The target was a PilZ domain-containing protein from Betaproteobacteria.

Target sequence: MPPFDPYHERRGARRLQMGCKARIKSLHTGETHYGECVDLSVDGMAFRSSFVPQHGERLSVIVLAPAVGGLPGKPLEAEVEVRRCNEVKRGLVYEIGTRIIKRKN

Starting antibody Fv, numbered sequentially along each chain: VH: EVQLVESGGGLVQPGRSLRLSCTTSGFTFSDSAMSWFRQAPGKGLEWVGFIRIKTYGYTAEYAAFVKGRFTISRDDSRSIAYLQMTSLKPEDTAVYYCSRTSPTTGNIDYWGQGTLVTVSS VL: DILMTQTPLSLSVTPGQPASISCKSSQSFPDFLAARLLYWYLQKPGQSPQLLIYELSNRASGVPERFSGSGSGTDFTLKIRRVEAEDVGVYYCMQQVGSPYTFGQGTKVEIK

Predicted structure:
Amino acid sequence: MPPFDPYHERRGARRLQMGCKARIKSLHTGETHYGECVDLSVDGMAFRSSFVPQHGERLSVIVLAPAVGGLPGKPLEAEVEVRRCNEVKRGLVYEIGTRIIKRKN
Amino acid sequence: EVQLVESGGGLVQPGRSLRLSCTTSGFTFSDSAMSWFRQAPGKGLEWVGFIRIKTYGYTAEYAAFVKGRFTISRDDSRSIAYLQMTSLKPEDTAVYYCSRTSPTTGNIDYWGQGTLVTVSS
Amino acid sequence: DILMTQTPLSLSVTPGQPASISCKSSQSFPDFLAARLLYWYLQKPGQSPQLLIYELSNRASGVPERFSGSGSGTDFTLKIRRVEAEDVGVYYCMQQVGSPYTFGQGTKVEIK
């Protein structure tokens, strides 16, 4: 199967299917976690991380867009609310589904 | 108006115990992790530890120098955080500050006025 | 533990002149995202610390535009474009990359 190219599919609010580096900060504890943004839409984001948040927890996230034409992309910054957390690999990787509350850009 | 007020400091002998209180108002205390910091006279700032909120089981983390001697706790019904200190040493002499993690921004933004603990024989 | 080293430890500045404070970490912050976990606090004489700059370069509420923060890797800088009398005090950098959170030694800024 040919590699998936998310840049051809990102227009029109399509979900991204490739990981982008992400910082995830709890607005309740101030603690920071790292992971990847694996899905992005107009109203939601999904992450993979070792972080296990609480349902309804508010997070401040920064996602690095991939470089385009040798130029770095502008980071996406948003406040999100945790809606789900599913185990991908027990004790190591979880998929965190969130609702976007507020975008900074 | 966000307020944090530390109390319970004083002069104590080495090896004794002391409990500090951080009385808060003007924000939703139960949504905010609470931190303790200290500053020895004429010296810089040092993180002591913090305590998480109820949904995280009130778990806490501490700096290594604590070595099990201090315990951070909280009473959400009264909006008070505590620092229980035991086996006090002269090097624990400092002004102790509490601070909040803002439930809006996640930053450690507001600090109390501090309370002086002096450990001396 | 990540050690934070500030230079200079003391700075005397003529009012209206610039000031620059360096903060260097013992470990490289691995990327742009980690560098944003660098904070600056100001402790004015007789007062408790107040948040000045959060997440590398963002001014806290009420902080004048003359203050700016920057940096990457191990090297971070706080700049005051034109020092005013009210800027006297001790400036601390703090990292929140991970527990334990650690501060620089502080830089005392005085007006000469």

All structures and effects described here were computed predictions, not measurements.

## Variant 1: heavy Phe50Ile and Tyr56Trp

Heavy Phe50 rested against target Glu31, while heavy Tyr56 lay on target Thr29, Gln54 and Glu57 and hydrogen-bonded to the last. The model suggested that Phe50Ile with Tyr56Trp left affinity far lower than in the starting design. No reliable pose emerged, so contacts could not explain the loss or assign it to either mutation.

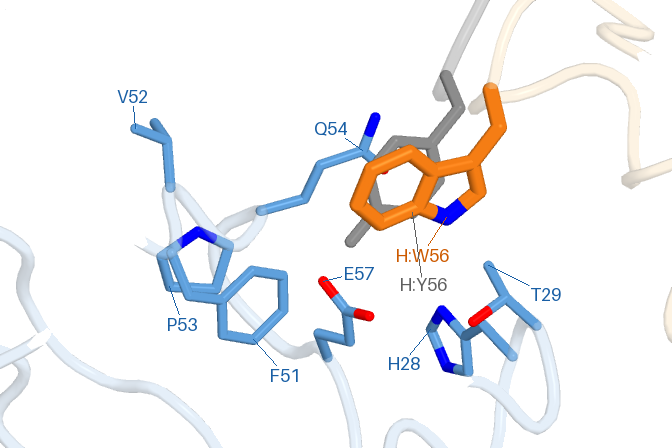
Heavy Tyr56Trp, with the old side chain gray, the new one orange and target residues, including Thr29, Gln54 and Glu57, blue. Throughout, dashed lines are the polar contacts of just the one model drawn; the text follows the consensus of the predictions, so the two can differ.

## Variant 2: light Leu37Asp

Light Leu37 packed against target Arg23 and Thr32. Once Leu37Asp was introduced, the predicted interaction strengthened, and this variant became the running best. The aspartate still touched Thr32, formed a salt bridge with Arg23, and hydrogen-bonded to target Thr32 and Tyr34, although light Phe32 lost contact with target Pro75. A polar side chain probably suited these charged and hydroxyl-bearing strand residues better than leucine, whose side chain cannot form hydrogen bonds.

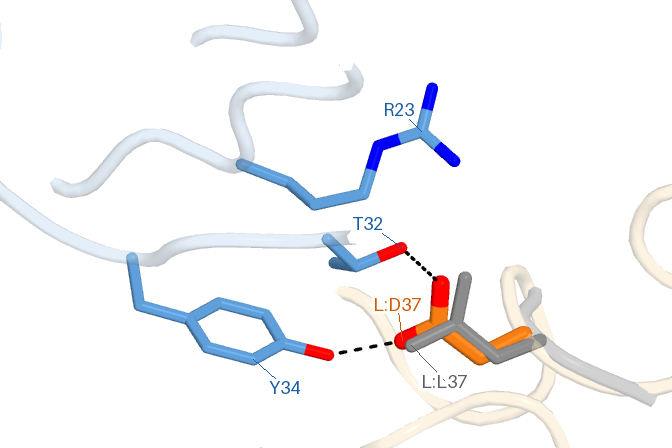
Light Leu37Asp with target Arg23, Thr32 and Tyr34.

## Variant 3: light Gln96Arg

Light Gln96 hydrogen-bonded to the backbone of target Gly30. Carrying Gln96Arg, the antibody was predicted to bind much like the running best, and the mutation was not kept. Arginine merely leaned on Gly30, and the bond from light Tyr39 to target Lys25 disappeared, suggesting that neither hydrogen bond was essential.

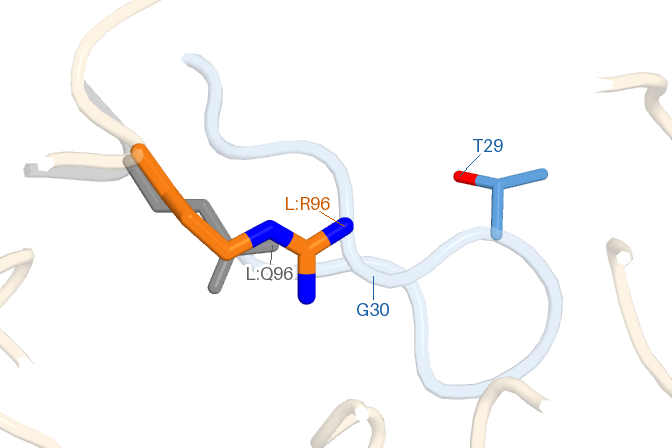
Light Gln96Arg beside target Thr29 and Gly30.

## Variant 4: heavy Pro103Tyr

Heavy Pro103 made a backbone hydrogen bond with target Arg58. In the model, Pro103Tyr appeared to leave binding no better or worse, so proline stayed. Tyrosine preserved that bond, plausibly because it did not depend on the side chain at this position. The backbone bond between heavy Ala33 and target His28 was lost without evident cost.

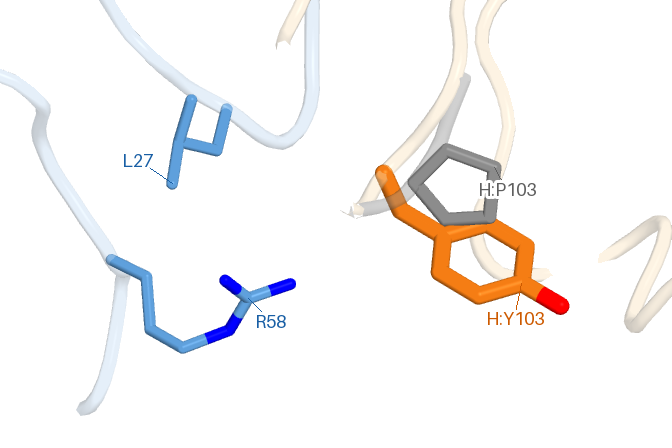
Heavy Pro103Tyr near target Leu27 and Arg58.

## Variant 5: light Asp37Ser and Tyr39His

Light Asp37 engaged target Arg23, Thr32 and Tyr34, and light Tyr39 hydrogen-bonded to target Lys25. With Asp37Ser and Tyr39His, the computed hold on the target was essentially unchanged, and neither was adopted.

Serine hydrogen-bonded to Arg23, while histidine found no lasting partner. Three binder residues elsewhere gained backbone bonds, though light Gln96 released target Gly30. A small polar residue may therefore have been enough at light position 37, or the new bonds may have offset the missing salt bridge.

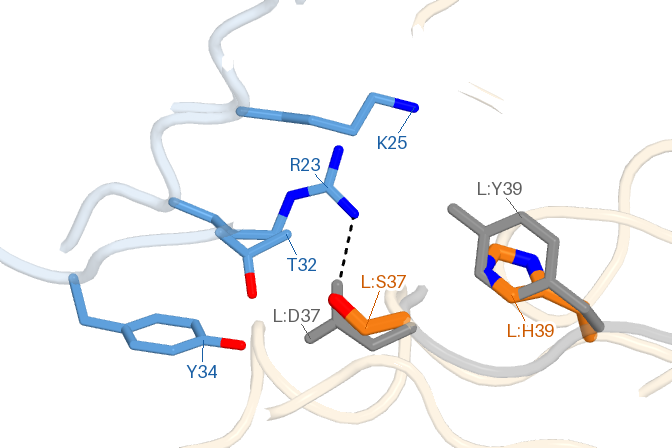
Light Asp37Ser and Tyr39His with target Arg23, Lys25, Thr32 and Tyr34.

## Variant 6: light Leu33Tyr and Arg36Tyr

Light Leu33 touched target Ala22, Arg23 and Ile62, while light Arg36 touched Ile62 and formed a salt bridge with target Glu77. The variant with Leu33Tyr and Arg36Tyr was expected to bind about as well as the running best, which it did not replace.

Light Tyr33 spread over target Lys21, Arg23, Tyr34 and Leu64, and light Tyr36 met Ile62 and Arg23, adding a backbone bond to the latter. Aromatic packing may have compensated for losing the salt bridge and the bond from light Tyr39 to target Lys25.

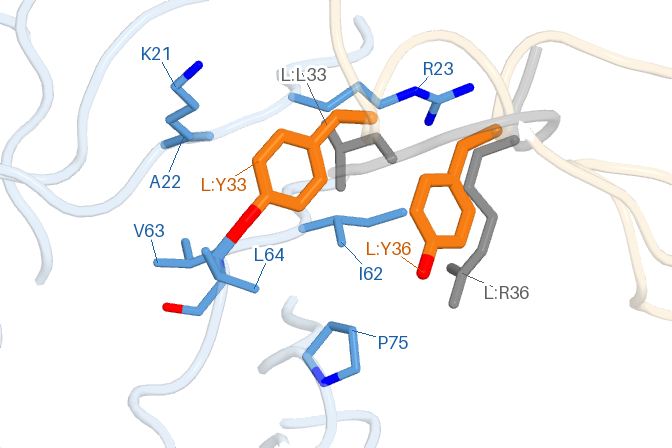
Light Leu33Tyr and Arg36Tyr among target residues including Lys21, Arg23, Ile62 and Leu64.

## Variant 7: heavy Arg52Ser and light Leu33Arg

Heavy Arg52 lay against target Thr29 and formed a salt bridge with target Glu31; light Leu33 sat on target Ala22, Arg23 and Ile62. The model suggested that Arg52Ser with Leu33Arg left affinity much lower than before.

Serine retained only Thr29, the new arginine touched target Leu64, and heavy-chain contacts with target His28, Gln54 and Glu57 were lost despite some light-chain gains. Removing the salt bridge or placing a positive charge near Arg23 could each have contributed.

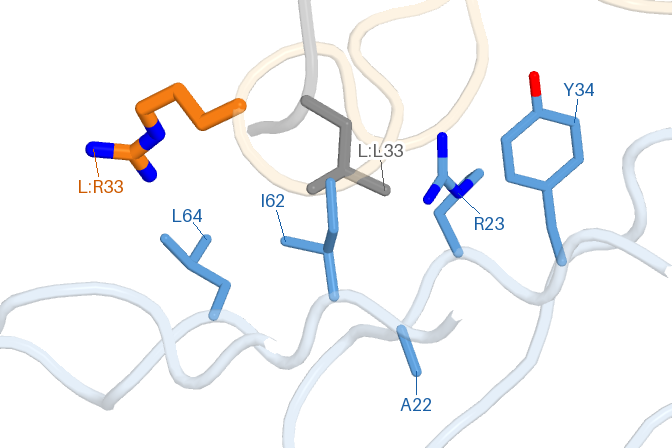
Light Leu33Arg with target Ala22, Arg23, Tyr34, Ile62 and Leu64.

## Variant 8: light Phe32Val and Tyr101His

Light Phe32 packed against target Lys21 and Leu64, whereas light Tyr101 only grazed target Glu31. Once Phe32Val and Tyr101His were introduced, the modelled interaction persisted at about the same strength, and the pair was set aside. Valine made only faint contact, histidine made none consistently, and light Leu33 shifted from target Ile62 to Leu64. Neither original ring seemed indispensable.

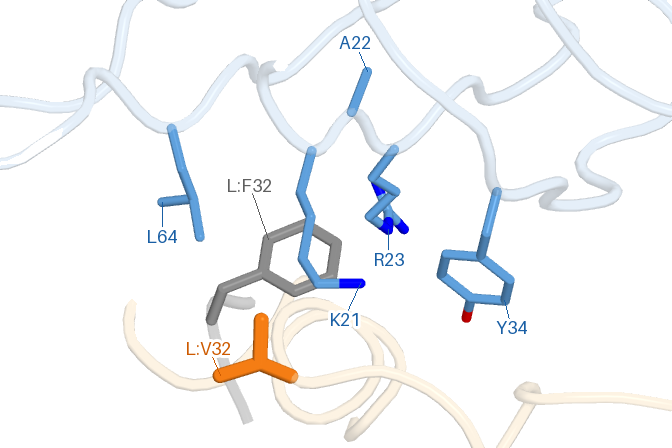
Light Phe32Val near target residues including Lys21 and Leu64.

## Variant 9: heavy Phe50Gly and Thr55Asp

Heavy Phe50 contacted target Glu31, and heavy Thr55 contacted target Gln54. Carrying Phe50Gly and Thr55Asp, the antibody was predicted to be a far weaker binder than the running best.

Aspartate made a backbone bond with Gln54, but glycine had no stable contact. Heavy Ala33 lost its bond to target His28, and heavy Thr101 left target Thr29. Both variants lacking Phe50 had fared badly, hinting that its ring supported this region, although each carried a second mutation.

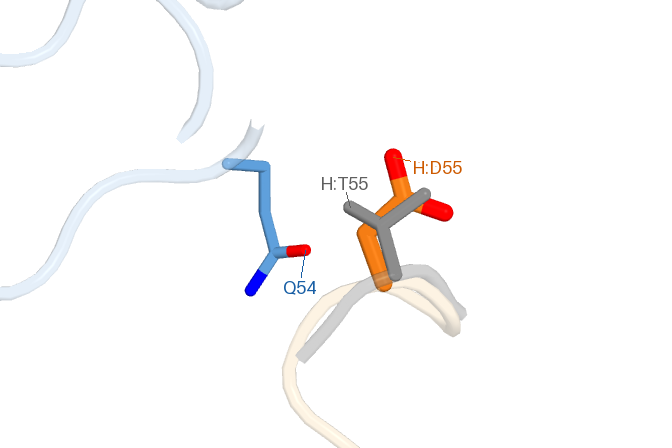
Heavy Thr55Asp beside target Gln54.

## Variant 10: heavy Asp31Ser

Heavy Asp31 only brushed target His28. In the model, Asp31Ser appeared to make the antibody neither better nor worse at binding, and aspartate was retained. Serine's contact was equally marginal, so probably little was at stake.

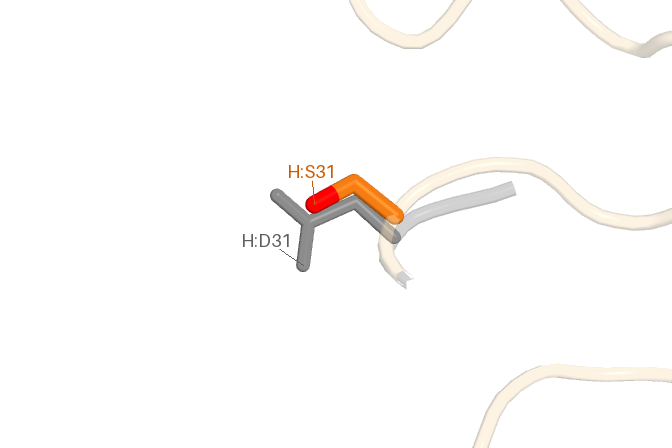
Heavy Asp31Ser, with no target residue near enough to draw.

## Variant 11: heavy Gly106Asp

Heavy Gly106 lay just within reach of target Lys25, Ser26, Leu27 and Gly30. With Gly106Asp, the predicted hold on the target loosened sharply. The complex could not be placed with confidence. Although a nearby lysine might seem to invite an acid, there may have been no room for a side chain.

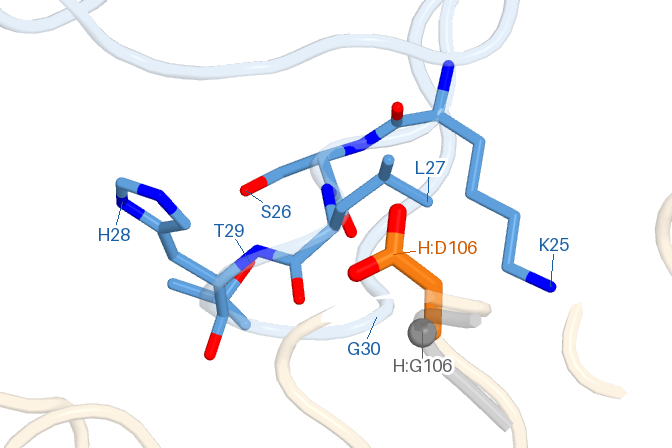
Heavy Gly106Asp laid onto the earlier design's pose, beside target Lys25 through Gly30.

## Variant 12: heavy Thr104Ile and light Glu55Lys

Heavy Thr104 skimmed target Leu27 and Arg58, while light Glu55 formed salt bridges with target Arg23 and Lys25. The variant with Thr104Ile and Glu55Lys was expected to bind less avidly than the running best.

Isoleucine hardly reached Leu27, and lysine paired with target Glu77 instead. The light chain gained contacts with target Thr32 and Tyr34, but the heavy chain lost some with target His28, Thr29 and Gln54. Charge reversal beside two basic residues was a plausible cause, though it was not tested alone.

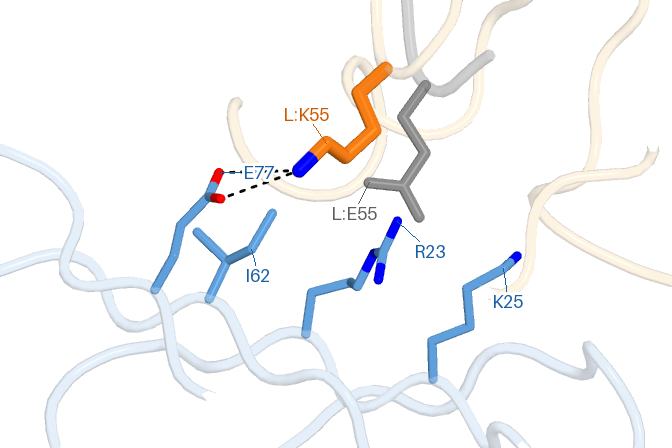
Light Glu55Lys with target Arg23, Lys25, Ile62 and Glu77.

## Variant 13: heavy Ala33Asn and Thr101Trp

Heavy Ala33 and Thr101 both touched target Thr29, and Ala33 shared a backbone hydrogen bond with target His28. The model suggested that Ala33Asn with Thr101Trp left affinity greatly reduced.

Asparagine bonded to the Thr29 backbone, and tryptophan covered target Thr29 through Glu31, but hydrogen bonds to target His28, Arg58 and Lys25 were lost. The added bulk may have disturbed how this target loop was seated.

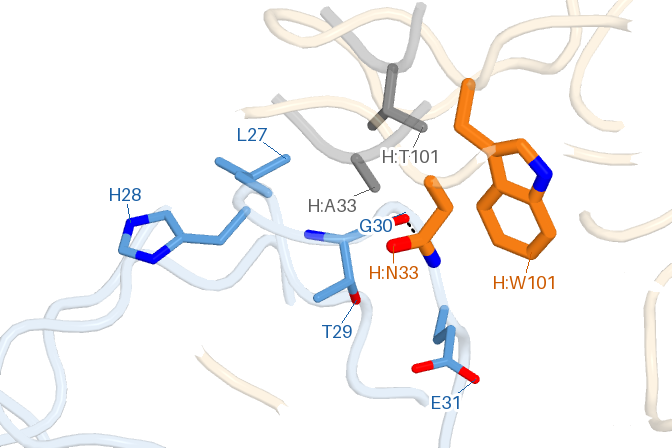
Heavy Thr101Trp and Ala33Asn along target Leu27 through Glu31.

## Variant 14: heavy Tyr56Asp

Heavy Tyr56 covered target Thr29, Gln54 and Glu57, hydrogen-bonding to the glutamate. Once Tyr56Asp was introduced, the computed interaction weakened. Aspartate lost those contacts and brought a negative charge close to Glu57, while heavy Thr55 parted from Gln54. Lost packing and repulsion probably both mattered.

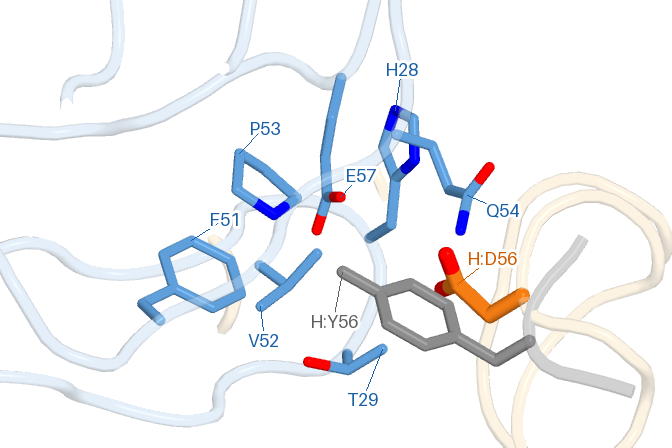
Heavy Tyr56Asp near target residues including Thr29, Gln54 and Glu57.

## Variant 15: heavy Gly106Leu

Heavy Gly106 made only glancing contact with target Lys25 through Leu27 and Gly30. Carrying Gly106Leu, the antibody was predicted to bind far more weakly than the running best. Again, no dependable pose was found. The similar results with acidic and hydrophobic replacements suggested a need for glycine's small size or backbone flexibility.

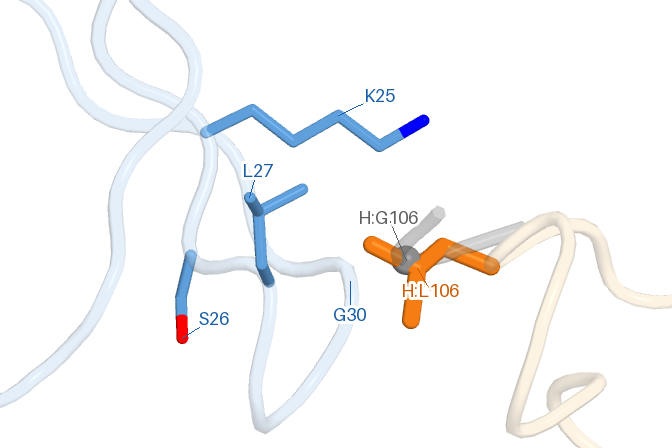
Heavy Gly106Leu with target Lys25, Ser26, Leu27 and Gly30.

## Variant 16: heavy Thr55Ala and light Ser99Lys

Heavy Thr55 rested on target Gln54, and light Ser99 had no consistent target partner. In the model, Thr55Ala with Ser99Lys appeared to leave the antibody better at binding, making it the running best.

Alanine kept the Gln54 contact, while lysine packed against target Glu31 and formed a salt bridge with it. Elsewhere, packing on target His28 and Arg23 increased, while light Leu33 left target Ile62 and light Gln96 lost its bond to target Gly30. The salt bridge offered a likely explanation, but neither mutation was isolated.

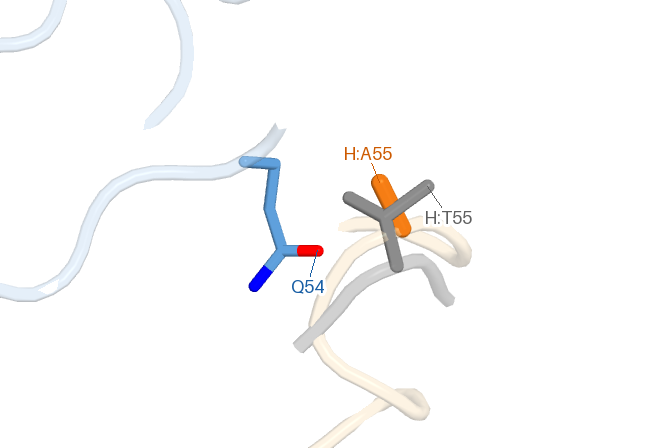
Heavy Thr55Ala beside target Gln54.

## What the predictions favored

The best design overall carried light Leu37Asp, light Ser99Lys and heavy Thr55Ala. It had a confidently modelled interface and was predicted to bind better than the start.

Final sequence: VH: EVQLVESGGGLVQPGRSLRLSCTTSGFTFSDSAMSWFRQAPGKGLEWVGFIRIKAYGYTAEYAAFVKGRFTISRDDSRSIAYLQMTSLKPEDTAVYYCSRTSPTTGNIDYWGQGTLVTVSS VL: DILMTQTPLSLSVTPGQPASISCKSSQSFPDFLAARDLYWYLQKPGQSPQLLIYELSNRASGVPERFSGSGSGTDFTLKIRRVEAEDVGVYYCMQQVGKPYTFGQGTKVEIK

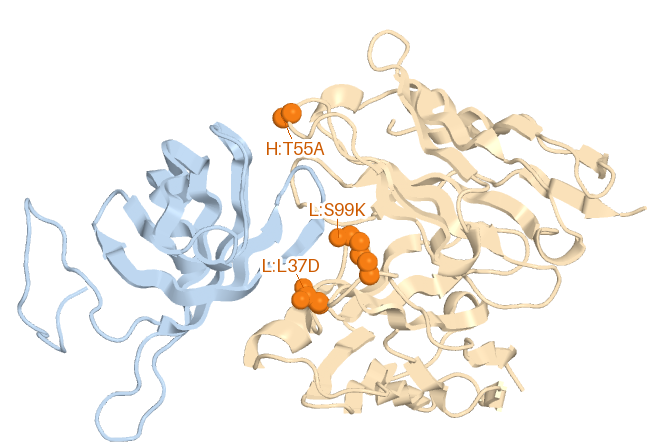
The final complex, with the target pale blue, the binder pale orange and the mutated side chains as orange spheres.

On the light chain, the predictions favored polar and acidic partners for target Arg23 and Lys25: a small polar residue at position 37, where aspartate gave the only isolated gain, and probably glutamate at 55. Light positions 32, 36, 39, 96 and 101 tolerated the replacements tried, as did heavy 31 and 103.

Around the target's His28 to Glu31 stretch, they favored compact heavy Ala33 and Thr101, aromatic heavy Phe50, and positive partners for target Glu31 at heavy 52 and light 99, with alanine sufficing at heavy 55. These preferences all came from paired mutations. Single mutations argued more directly for keeping heavy Tyr56 and, above all, heavy Gly106.

The predictions argued against a side chain at heavy 106, an acid at heavy 56 and, less certainly, extra bulk around target Thr29 or positive charges facing target Arg23 and Lys25.